# Recognition of a Streptomyces DUF222 protein by an antibody Fv

The target was a DUF222 domain-containing protein from Streptomyces, possibly a single domain of it.

Target sequence: MNGRVTHTVMDDELAGLLEDLDGLSWVPGVDLILAGIREAATAATDGRLDTDTTSTLLSAIANPHGPDLTAALAHLAQHLTSTQNRALDQLDPHTAKKVAELGERHAHDTALYAPKDGPNEAAGLIYPST

Starting heavy (HC) and light (LC) variable domains, each numbered sequentially: VH: DVQLQESGPSLVKPSQTLSLTCSVTGDPSRMYLLSWIRKFPGNRLEYMGYVLGENIIVYNPSLKSRISITRDTSKNQYYLDLNSVTTEDTATYYCANFLRGYWGQGTLVTVSA VL: DIVLTQSPATLSVTPGNSVSLSCRASQSVRNLLHWYQQKSHESPRLLIKFASESMSGIPSRFSGSGSGTDFTLSINSVETEDFGMYFCQQSGGPNPTFGGGTKLEIK

Here is the predicted structure of the unmutated complex.
Amino acid sequence: MNGRVTHTVMDDELAGLLEDLDGLSWVPGVDLILAGIREAATAATDGRLDTDTTSTLLSAIANPHGPDLTAALAHLAQHLTSTQNRALDQLDPHTAKKVAELGERHAHDTALYAPKDGPNEAAGLIYPST
Amino acid sequence: DVQLQESGPSLVKPSQTLSLTCSVTGDPSRMYLLSWIRKFPGNRLEYMGYVLGENIIVYNPSLKSRISITRDTSKNQYYLDLNSVTTEDTATYYCANFLRGYWGQGTLVTVSA
Amino acid sequence: DIVLTQSPATLSVTPGNSVSLSCRASQSVRNLLHWYQQKSHESPRLLIKFASESMSGIPSRFSGSGSGTDFTLSINSVETEDFGMYFCQQSGGPNPTFGGGTKLEIK
Repeated sequence: MNGRVTHTVMDDELAGLLEDLDGLSWVPGVDLILAGIREAATAATDGRLDTDTTSTLLSAIANPHGPDLTAALAHLAQHLTSTQNRALDQLDPHTAKKVAELGERHAHDTALYAPKDGPNEAAGLIYPST
Repeated sequence: DVQLQESGPSLVKPSQTLSLTCSVTGDPSRMYLLSWIRKFPGNRLEYMGYVLGENIIVYNPSLKSRISITRDTSKNQYYLDLNSVTTEDTATYYCANFLRGYWGQGTLVTVSA
Repeated sequence: DIVLTQSPATLSVTPGNSVSLSCRASQSVRNLLHWYQQKSHESPRLLIKFASESMSGIPSRFSGSGSGTDFTLSINSVETEDFGMYFCQQSGGPNPTFGGGTKLEIK
């Protein structure tokens, strides 16, 4: 493969999303989440992943048959809209209930409707299991 | 390449609203963060605020009572409104995506009777 | 607000020599500190982001270092096109702030 070492750069769309979201790095947790995404992406371009770890990472991101980061982020949003978030203590009870219901609906709808079939099928093609 | 260009009046009277437009051209896909920054006479830079997407808006607290930053996604344009201006608002105004390093050329706005 | 103090206010240098510009934050901004160059009649140009990450197309003679509250922009072998204003900017809080700038001028 004559000089075909051109996979050393991050996808332009991903790089752009991360660069814009870096504007929110002052919010607790945001910079760590972005750092995790950036680490996984650079591991791929640096050749530090193989077919096993690529397949595993795809399933970790989007898994129709188990836990995944898609669900974890949806439940983080539910947590932030719940009474567990002390920032919401001053809301009137009607507003607080509505906010909590929106977060619960998001987590529920993500579990039912988030499209996970593409990454799941790709993971199986990359590392076939029995 | 993304290109940013500020436009609007160069002279505004005290107590009026300063209104500027930032037009985004070139390859603007996937750019969601837009900031307004101004440079006063004497080389002092002040961050005014930003919008990320359509709904995340953060303003400089010192301007919060009189600033508005908005976006028209159909035209790839962003707007700055600064109400109740005084001569102390005389500055060069820039629109920018400061984390990607894109800056407009800047527009000088003079507030004078 | 987080105050950024840049020193010196003016730095006179003979081309070919090296210089260091200082930026000190009033509280930790971790690595969320960025460096800009602005020449007369030009817009600011982002040189370094996140304390030490050089932007594409920036000459290798520019480098950044530091974390927390103390940051340095180094210019190795200053060239005549390097003269102008240099600003630091933090994004470690909800209100990004700029330093007062360092003017780099010919000695």

None of these binders was made or assayed, and all structures and binding effects are computed predictions.

## The target's Asp20 and its neighbours

Once LC S91Q was introduced, the Fv became a tighter binder in the prediction. LC Ser91, in CDR-L3, had only grazed target Trp26, whereas glutamine formed hydrogen bonds to the backbone of target Asp22 and Gly23. Its longer side chain probably carried a polar group to main-chain atoms beyond the reach of serine. This became the best design so far.

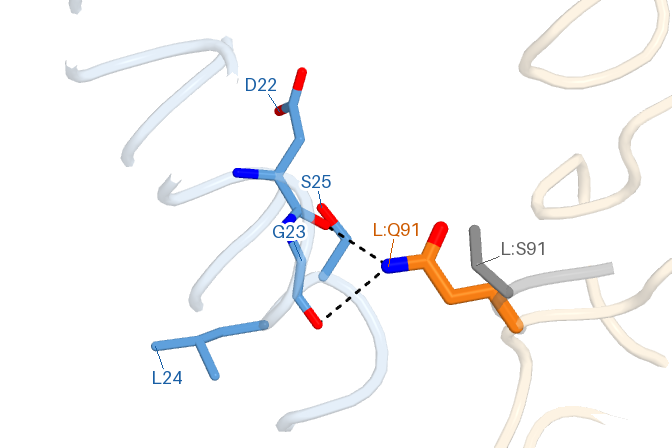
LC S91Q beside target Asp22, Gly23, Leu24 and Ser25, with the old side chain in gray, the new one in orange and target residues in blue. Only one of the repeated predictions is pictured each time, with dashes for its possible hydrogen bonds; the text counts only contacts that most of the models share.

With HC R100L, the Fv was predicted to bind far more loosely than the best design so far. HC Arg100, in CDR-H3, had made a salt bridge with target Asp20, hydrogen-bonded to the backbone of target Gly16, and rested against Gly16 and Glu19. With leucine, no reliable bound arrangement emerged, so there were no new contacts to compare. A hydrocarbon side chain presumably left this acidic stretch of helix without a charged partner. Arginine was retained.

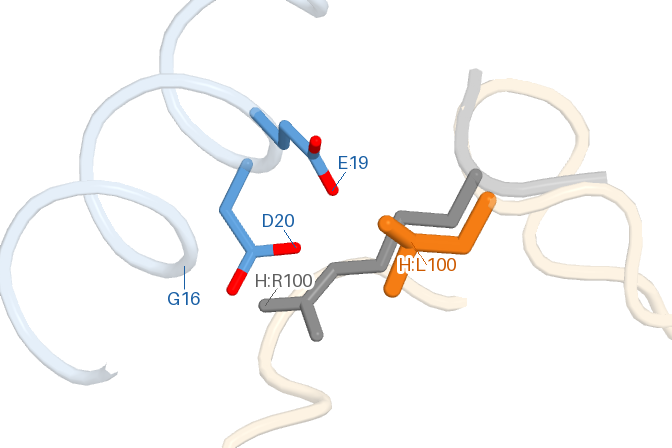
HC R100L with target Gly16, Glu19 and Asp20.

For HC Y32N + HC R100Y, predicted binding deteriorated. HC Tyr32, in CDR-H1, had lain against target Leu17 and Asp20, with a backbone hydrogen bond to Asp20. Asparagine still touched and hydrogen-bonded to Asp20, but tyrosine at HC 100 kept only the packing against target Glu19. HC Leu33 and HC Asn97 lost their contacts with Asp20, and LC Arg30 its hydrogen bond to the backbone of target Ser25. The missing salt bridge was a plausible cause, although the two effects could not be separated. Neither replacement was kept.

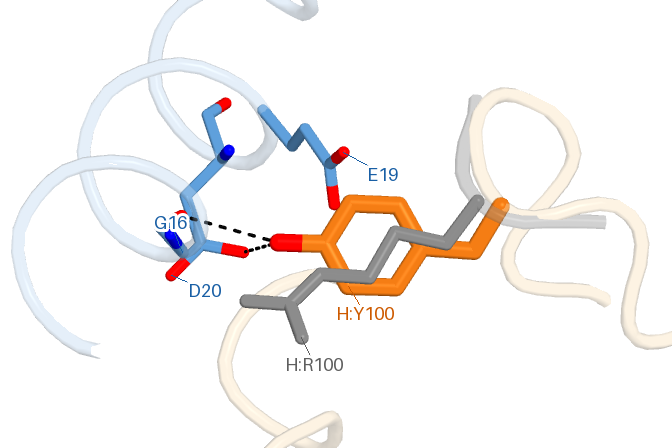
HC R100Y with target Gly16, Glu19 and Asp20.

## Target Trp26 and the CDR1 loops

After LC P96F was introduced, the modelled complex became tighter. LC Pro96, in CDR-L3, had made no lasting contact with the target, while phenylalanine packed against target Trp26. An aromatic ring suits the broad face of an indole, and it probably buried surface that proline had left uncovered. The replacement joined LC Gln91 in the best design so far.

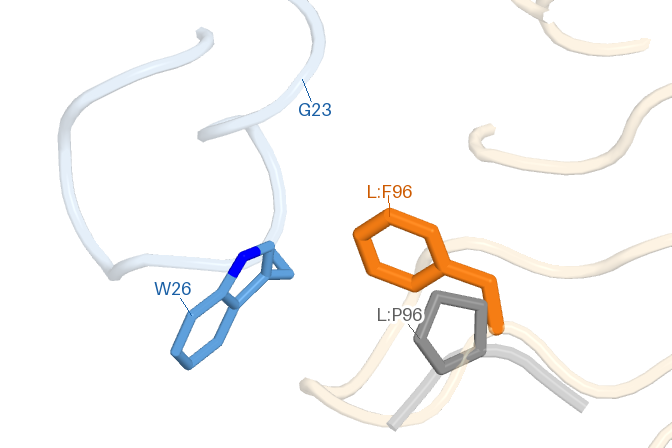
LC P96F with target Gly23 and Trp26.

The design carrying HC L33P was predicted to hold the target much more loosely. HC Leu33 had packed against target Asp20, but proline touched target Gly23 instead. The hydrogen bonds from the HC Tyr32 backbone and from HC Asn97 to Asp20 disappeared, as did the packing of HC Tyr50 on target Leu24. A new salt bridge between HC Arg100 and target Glu19 did not compensate. Proline restricts the backbone and lacks an amide hydrogen, so it may have distorted CDR-H1 where the loop met Asp20. Leucine stayed.

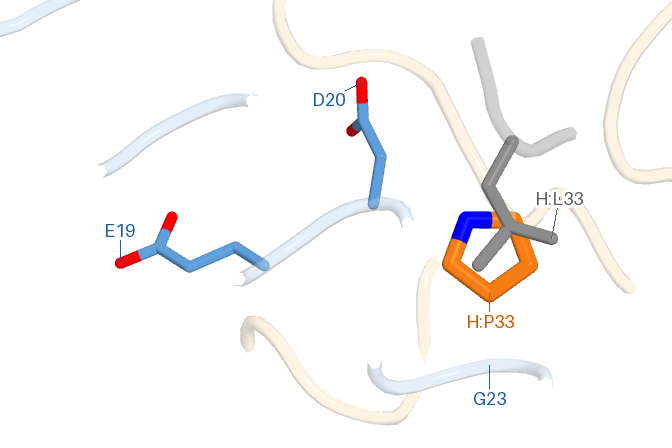
HC L33P with target Glu19, Asp20 and Gly23.

With HC Y32I, computed binding fell far below that of the best design so far. Isoleucine still touched target Asp20, but the backbone hydrogen bond made with tyrosine was gone. HC Leu33 and HC Asn97 also let go of Asp20, and HC Arg100 no longer packed on target Gly16. Because this was a lone replacement, it suggested that the side chain at HC 32 helped to position several neighbours, a role that a flat ring might fill better than a branched aliphatic group. It was discarded.

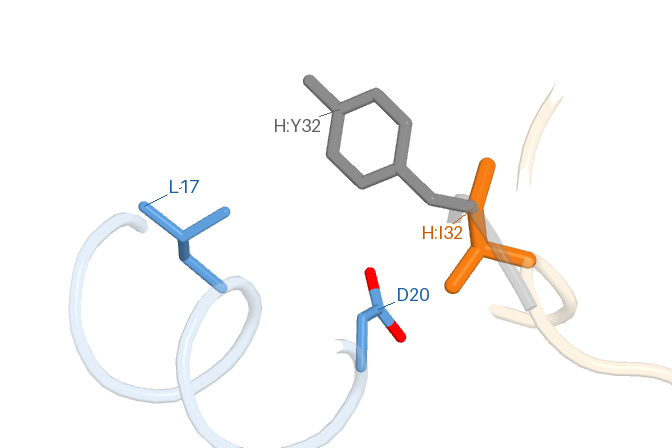
HC Y32I with target Leu17 and Asp20.

Once LC L32I was in place, the Fv was expected to be a weaker binder. In CDR-L1, leucine and isoleucine both packed against target Ser25, and HC Leu52 even gained a contact with target Asp20. The contacts therefore did not explain the decline, and leucine was retained.

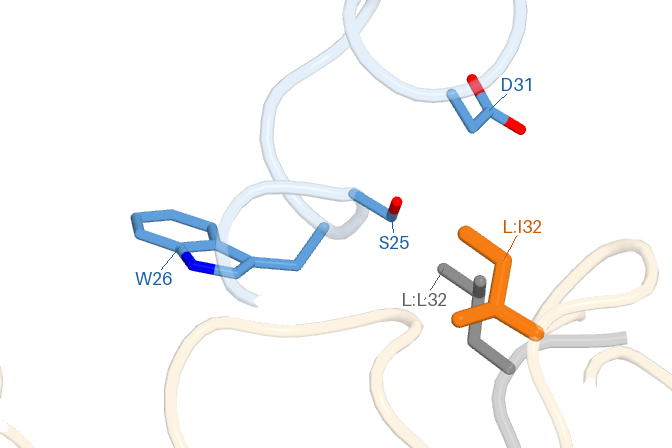
LC L32I with target Ser25, Trp26 and Asp31.

## Around the target's Glu19 to Ser25

The HC L99Y design was predicted to bind about as well as the best design so far. HC Leu99, in CDR-H3, had rested on target Asp22, and tyrosine extended that contact to Glu19 and Gly23. Meanwhile the framework residue LC Lys49 switched its salt bridge from target Glu19 to Asp22 and came close to the like charge of target Arg38. Repulsion may have offset the broader packing. The replacement was not carried forward.

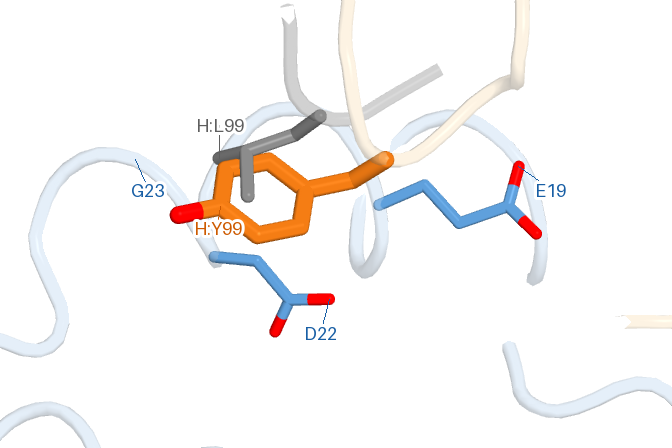
HC L99Y with target Glu19, Asp22 and Gly23.

For HC M31K + HC I56Y, predicted binding worsened sharply. Lysine at HC 31 only skimmed target Asp20, as methionine had, and tyrosine at HC 56, in CDR-H2, packed on target Leu24, as isoleucine had. The differences lay elsewhere. HC Tyr32 lost its packing and backbone hydrogen bond with Asp20, and HC Tyr50 lost its hydrogen bond to the backbone of target Gly23, although HC Arg100 gained a salt bridge with target Glu19. Either replacement might have shifted the loops, and both were dropped.

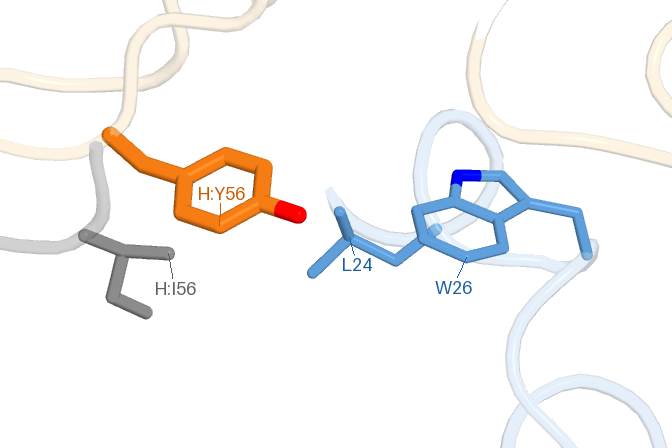
HC I56Y with target Leu24 and Trp26.

When HC Y32K + LC Q91S were introduced, the modelled binder became weaker. Lysine preserved the packing and backbone hydrogen bond with target Asp20, but serine gave up the hydrogen bonds to the backbone of target Asp22 and Gly23 and merely brushed Trp26. HC Leu33 and HC Asn97 again lost Asp20, and HC Arg100 its packing on target Gly16. In exchange, HC Leu52 reached Asp20 and HC Arg100 paired with target Glu19. Undoing the earlier gain at LC 91 probably contributed, leaving the effect of lysine itself uncertain. Neither was kept.

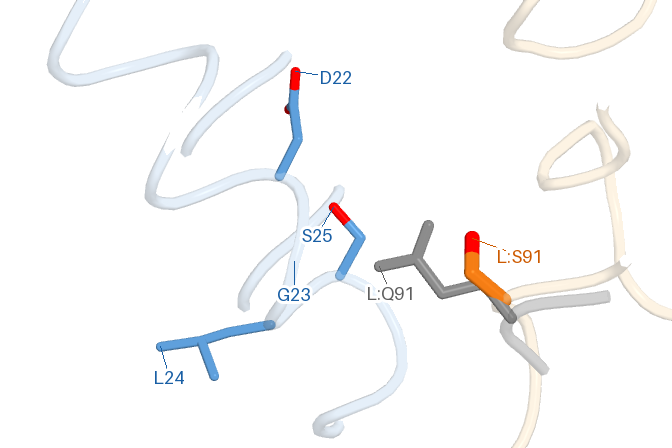
LC Q91S with target Asp22, Gly23, Leu24 and Ser25.

With LC F50V, the Fv was computed to bind far more loosely. LC Phe50, in CDR-L2, had packed against target Asp22, whereas valine made no persistent contact. LC Lys49 lost its salt bridge with target Glu19, and LC Gln91 its hydrogen bond to the backbone of target Gly23. The ring seemed to support the surrounding polar contacts, a task for which valine was probably too small. Phenylalanine remained.

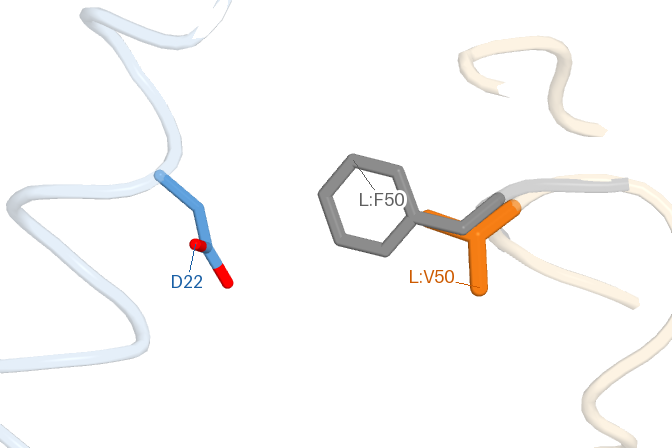
LC F50V with target Asp22.

## The CDR1 loops and the surroundings of target Trp26

For HC Y32W + HC L33F + LC L32H, predicted binding improved over the best design so far. Tryptophan kept the packing and backbone hydrogen bond that tyrosine had made with target Asp20. Phenylalanine covered target Gly23 as well as Asp20, plausibly because glycine leaves room for a ring to approach the main chain. Where LC Leu32 had only packed on target Ser25, histidine also hydrogen-bonded to its side chain and backbone and touched target Asp31. HC Tyr50 lost its hydrogen bond to Gly23. No single replacement could be credited, and all three were carried forward.

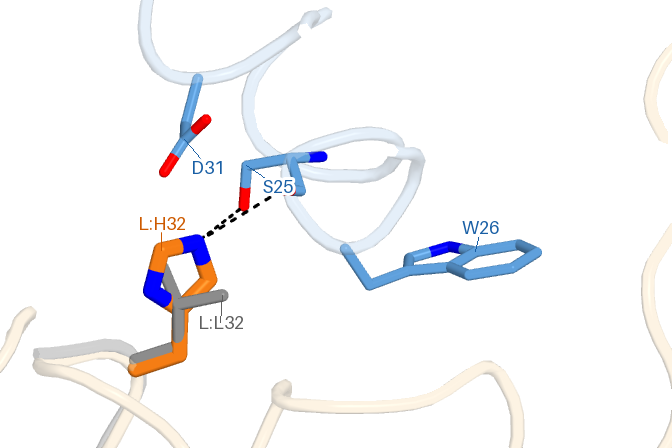
LC L32H with target Ser25, Trp26 and Asp31.

Once HC W32N + HC I56L + LC P94A were introduced, predicted affinity declined. Asparagine touched and hydrogen-bonded to target Asp20, while HC Leu56 and LC Ala94 packed on target Leu24 and Trp26, respectively, like their predecessors. HC Leu52 gained contact with Asp20, but HC Phe33 and HC Asn97 lost theirs, and HC Arg100 no longer packed on target Gly16. This echoed the other designs lacking an aromatic residue at HC 32, although that replacement was not isolated here. The set was discarded.

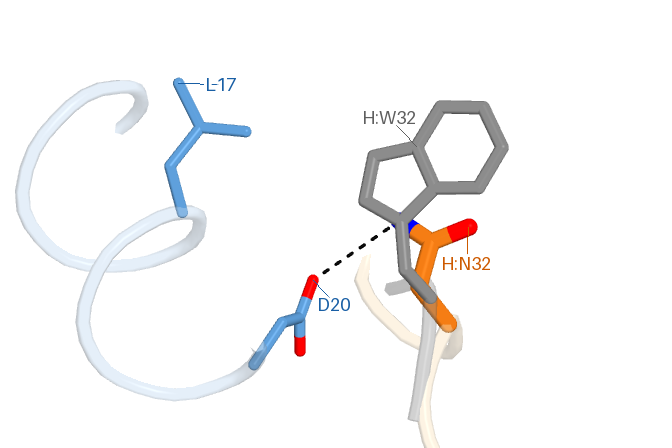
HC W32N with target Leu17 and Asp20.

The design with HC V58I + HC F98P was predicted to grip the target more tightly. HC Val58, in CDR-H2, had scarcely reached target Trp26, and the larger isoleucine packed against it. Neither residue at HC 98 made steady contact, so any effect of proline was probably indirect, perhaps through the shape of CDR-H3. HC Leu52 gained packing on target Asp20 and LC Phe50 on target Ser25. HC Tyr50 lost its packing on target Leu24, and HC Arg100 its hydrogen bond to the backbone of target Gly16. The pair entered the best design so far, with their separate contributions unresolved.

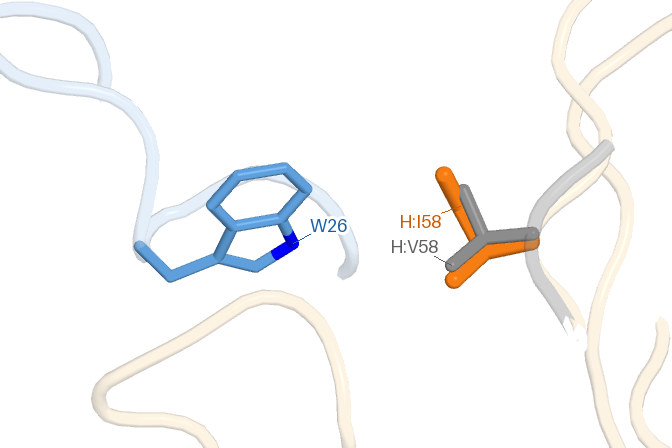
HC V58I with target Trp26, the old binder being superimposed on the new pose.

With LC P94L, modelled binding deteriorated. Proline and leucine at this CDR-L3 position both packed against target Trp26, so the contacts gave no reason for the difference. Proline may have held the loop in a useful shape, and it was retained.

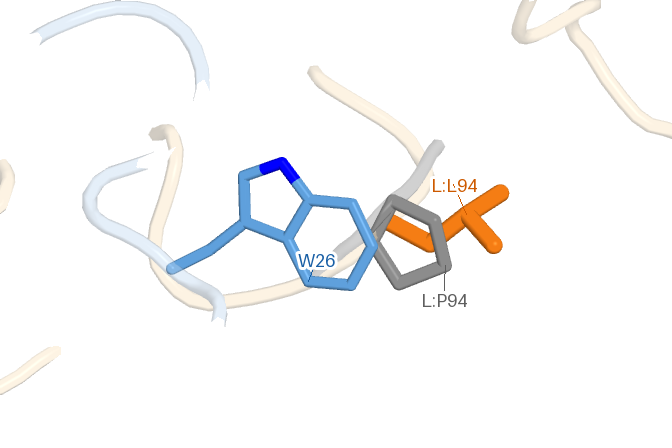
LC P94L with target Trp26.

After HC F33T was introduced, the Fv became a weaker binder in the prediction. Phenylalanine had covered target Asp20 and Gly23. Threonine still touched Asp20 and added a hydrogen bond to its backbone, but no longer reached Gly23, and HC Leu52 lost contact with Asp20. The new hydrogen bond apparently did not repay the lost packing, so phenylalanine stayed.

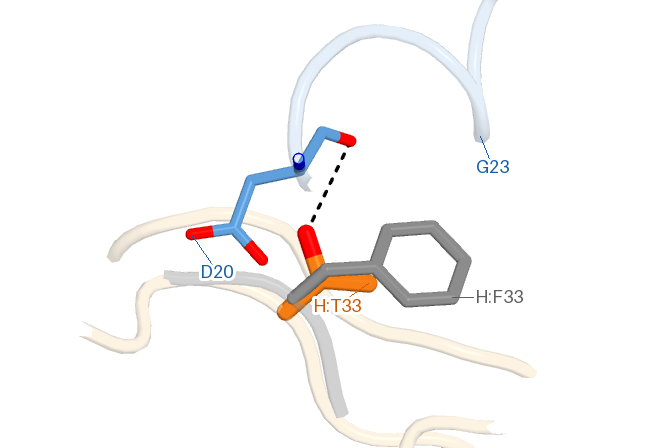
HC F33T with target Asp20 and Gly23.

## The interface as a whole

The best design overall combined HC Y32W + L33F + V58I + F98P with LC L32H + S91Q + P96F. It was predicted to bind far better than the starting Fv, with a confidently modelled interface.

Final sequences: VH: DVQLQESGPSLVKPSQTLSLTCSVTGDPSRMWFLSWIRKFPGNRLEYMGYVLGENIIIYNPSLKSRISITRDTSKNQYYLDLNSVTTEDTATYYCANPLRGYWGQGTLVTVSA VL: DIVLTQSPATLSVTPGNSVSLSCRASQSVRNHLHWYQQKSHESPRLLIKFASESMSGIPSRFSGSGSGTDFTLSINSVETEDFGMYFCQQQGGPNFTFGGGTKLEIK

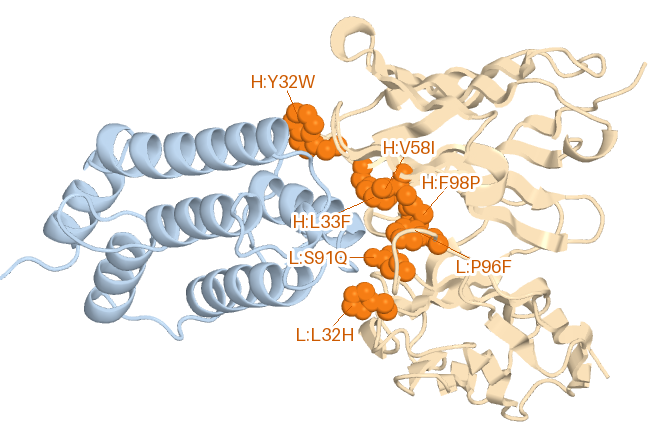
The whole final complex, with the target in pale blue, the binder in pale orange and the side chains that differ from the start as orange spheres.

On the target's acidic helix, the predictions favored a positive charge and close packing around Asp20. HC Arg100 supplied salt bridges to Glu19 and Asp20, and HC Asn97 a hydrogen bond to Asp20. The packing came from an aromatic residue at HC 32 and a bulky hydrophobic one at HC 33, assisted by HC Leu52.

From target Asp22 to Ser25, they favored the ring of LC Phe50 and polar side chains able to reach the backbone, namely LC Gln91 and, as part of a combined change, LC His32. LC Arg30 paired with target Asp31. Target Leu24 was covered by HC Leu52 and Ile56, and target Trp26 was enclosed by LC Phe96, LC Pro94 and HC Ile58, with a hydrogen bond from HC Tyr50.

The predictions argued against uncharged residues at HC 100, non-aromatic ones at HC 32, proline or threonine at HC 33, and a small side chain at LC 50. They also disfavored isoleucine at LC 32 and leucine at LC 94, even though both preserved the local contact.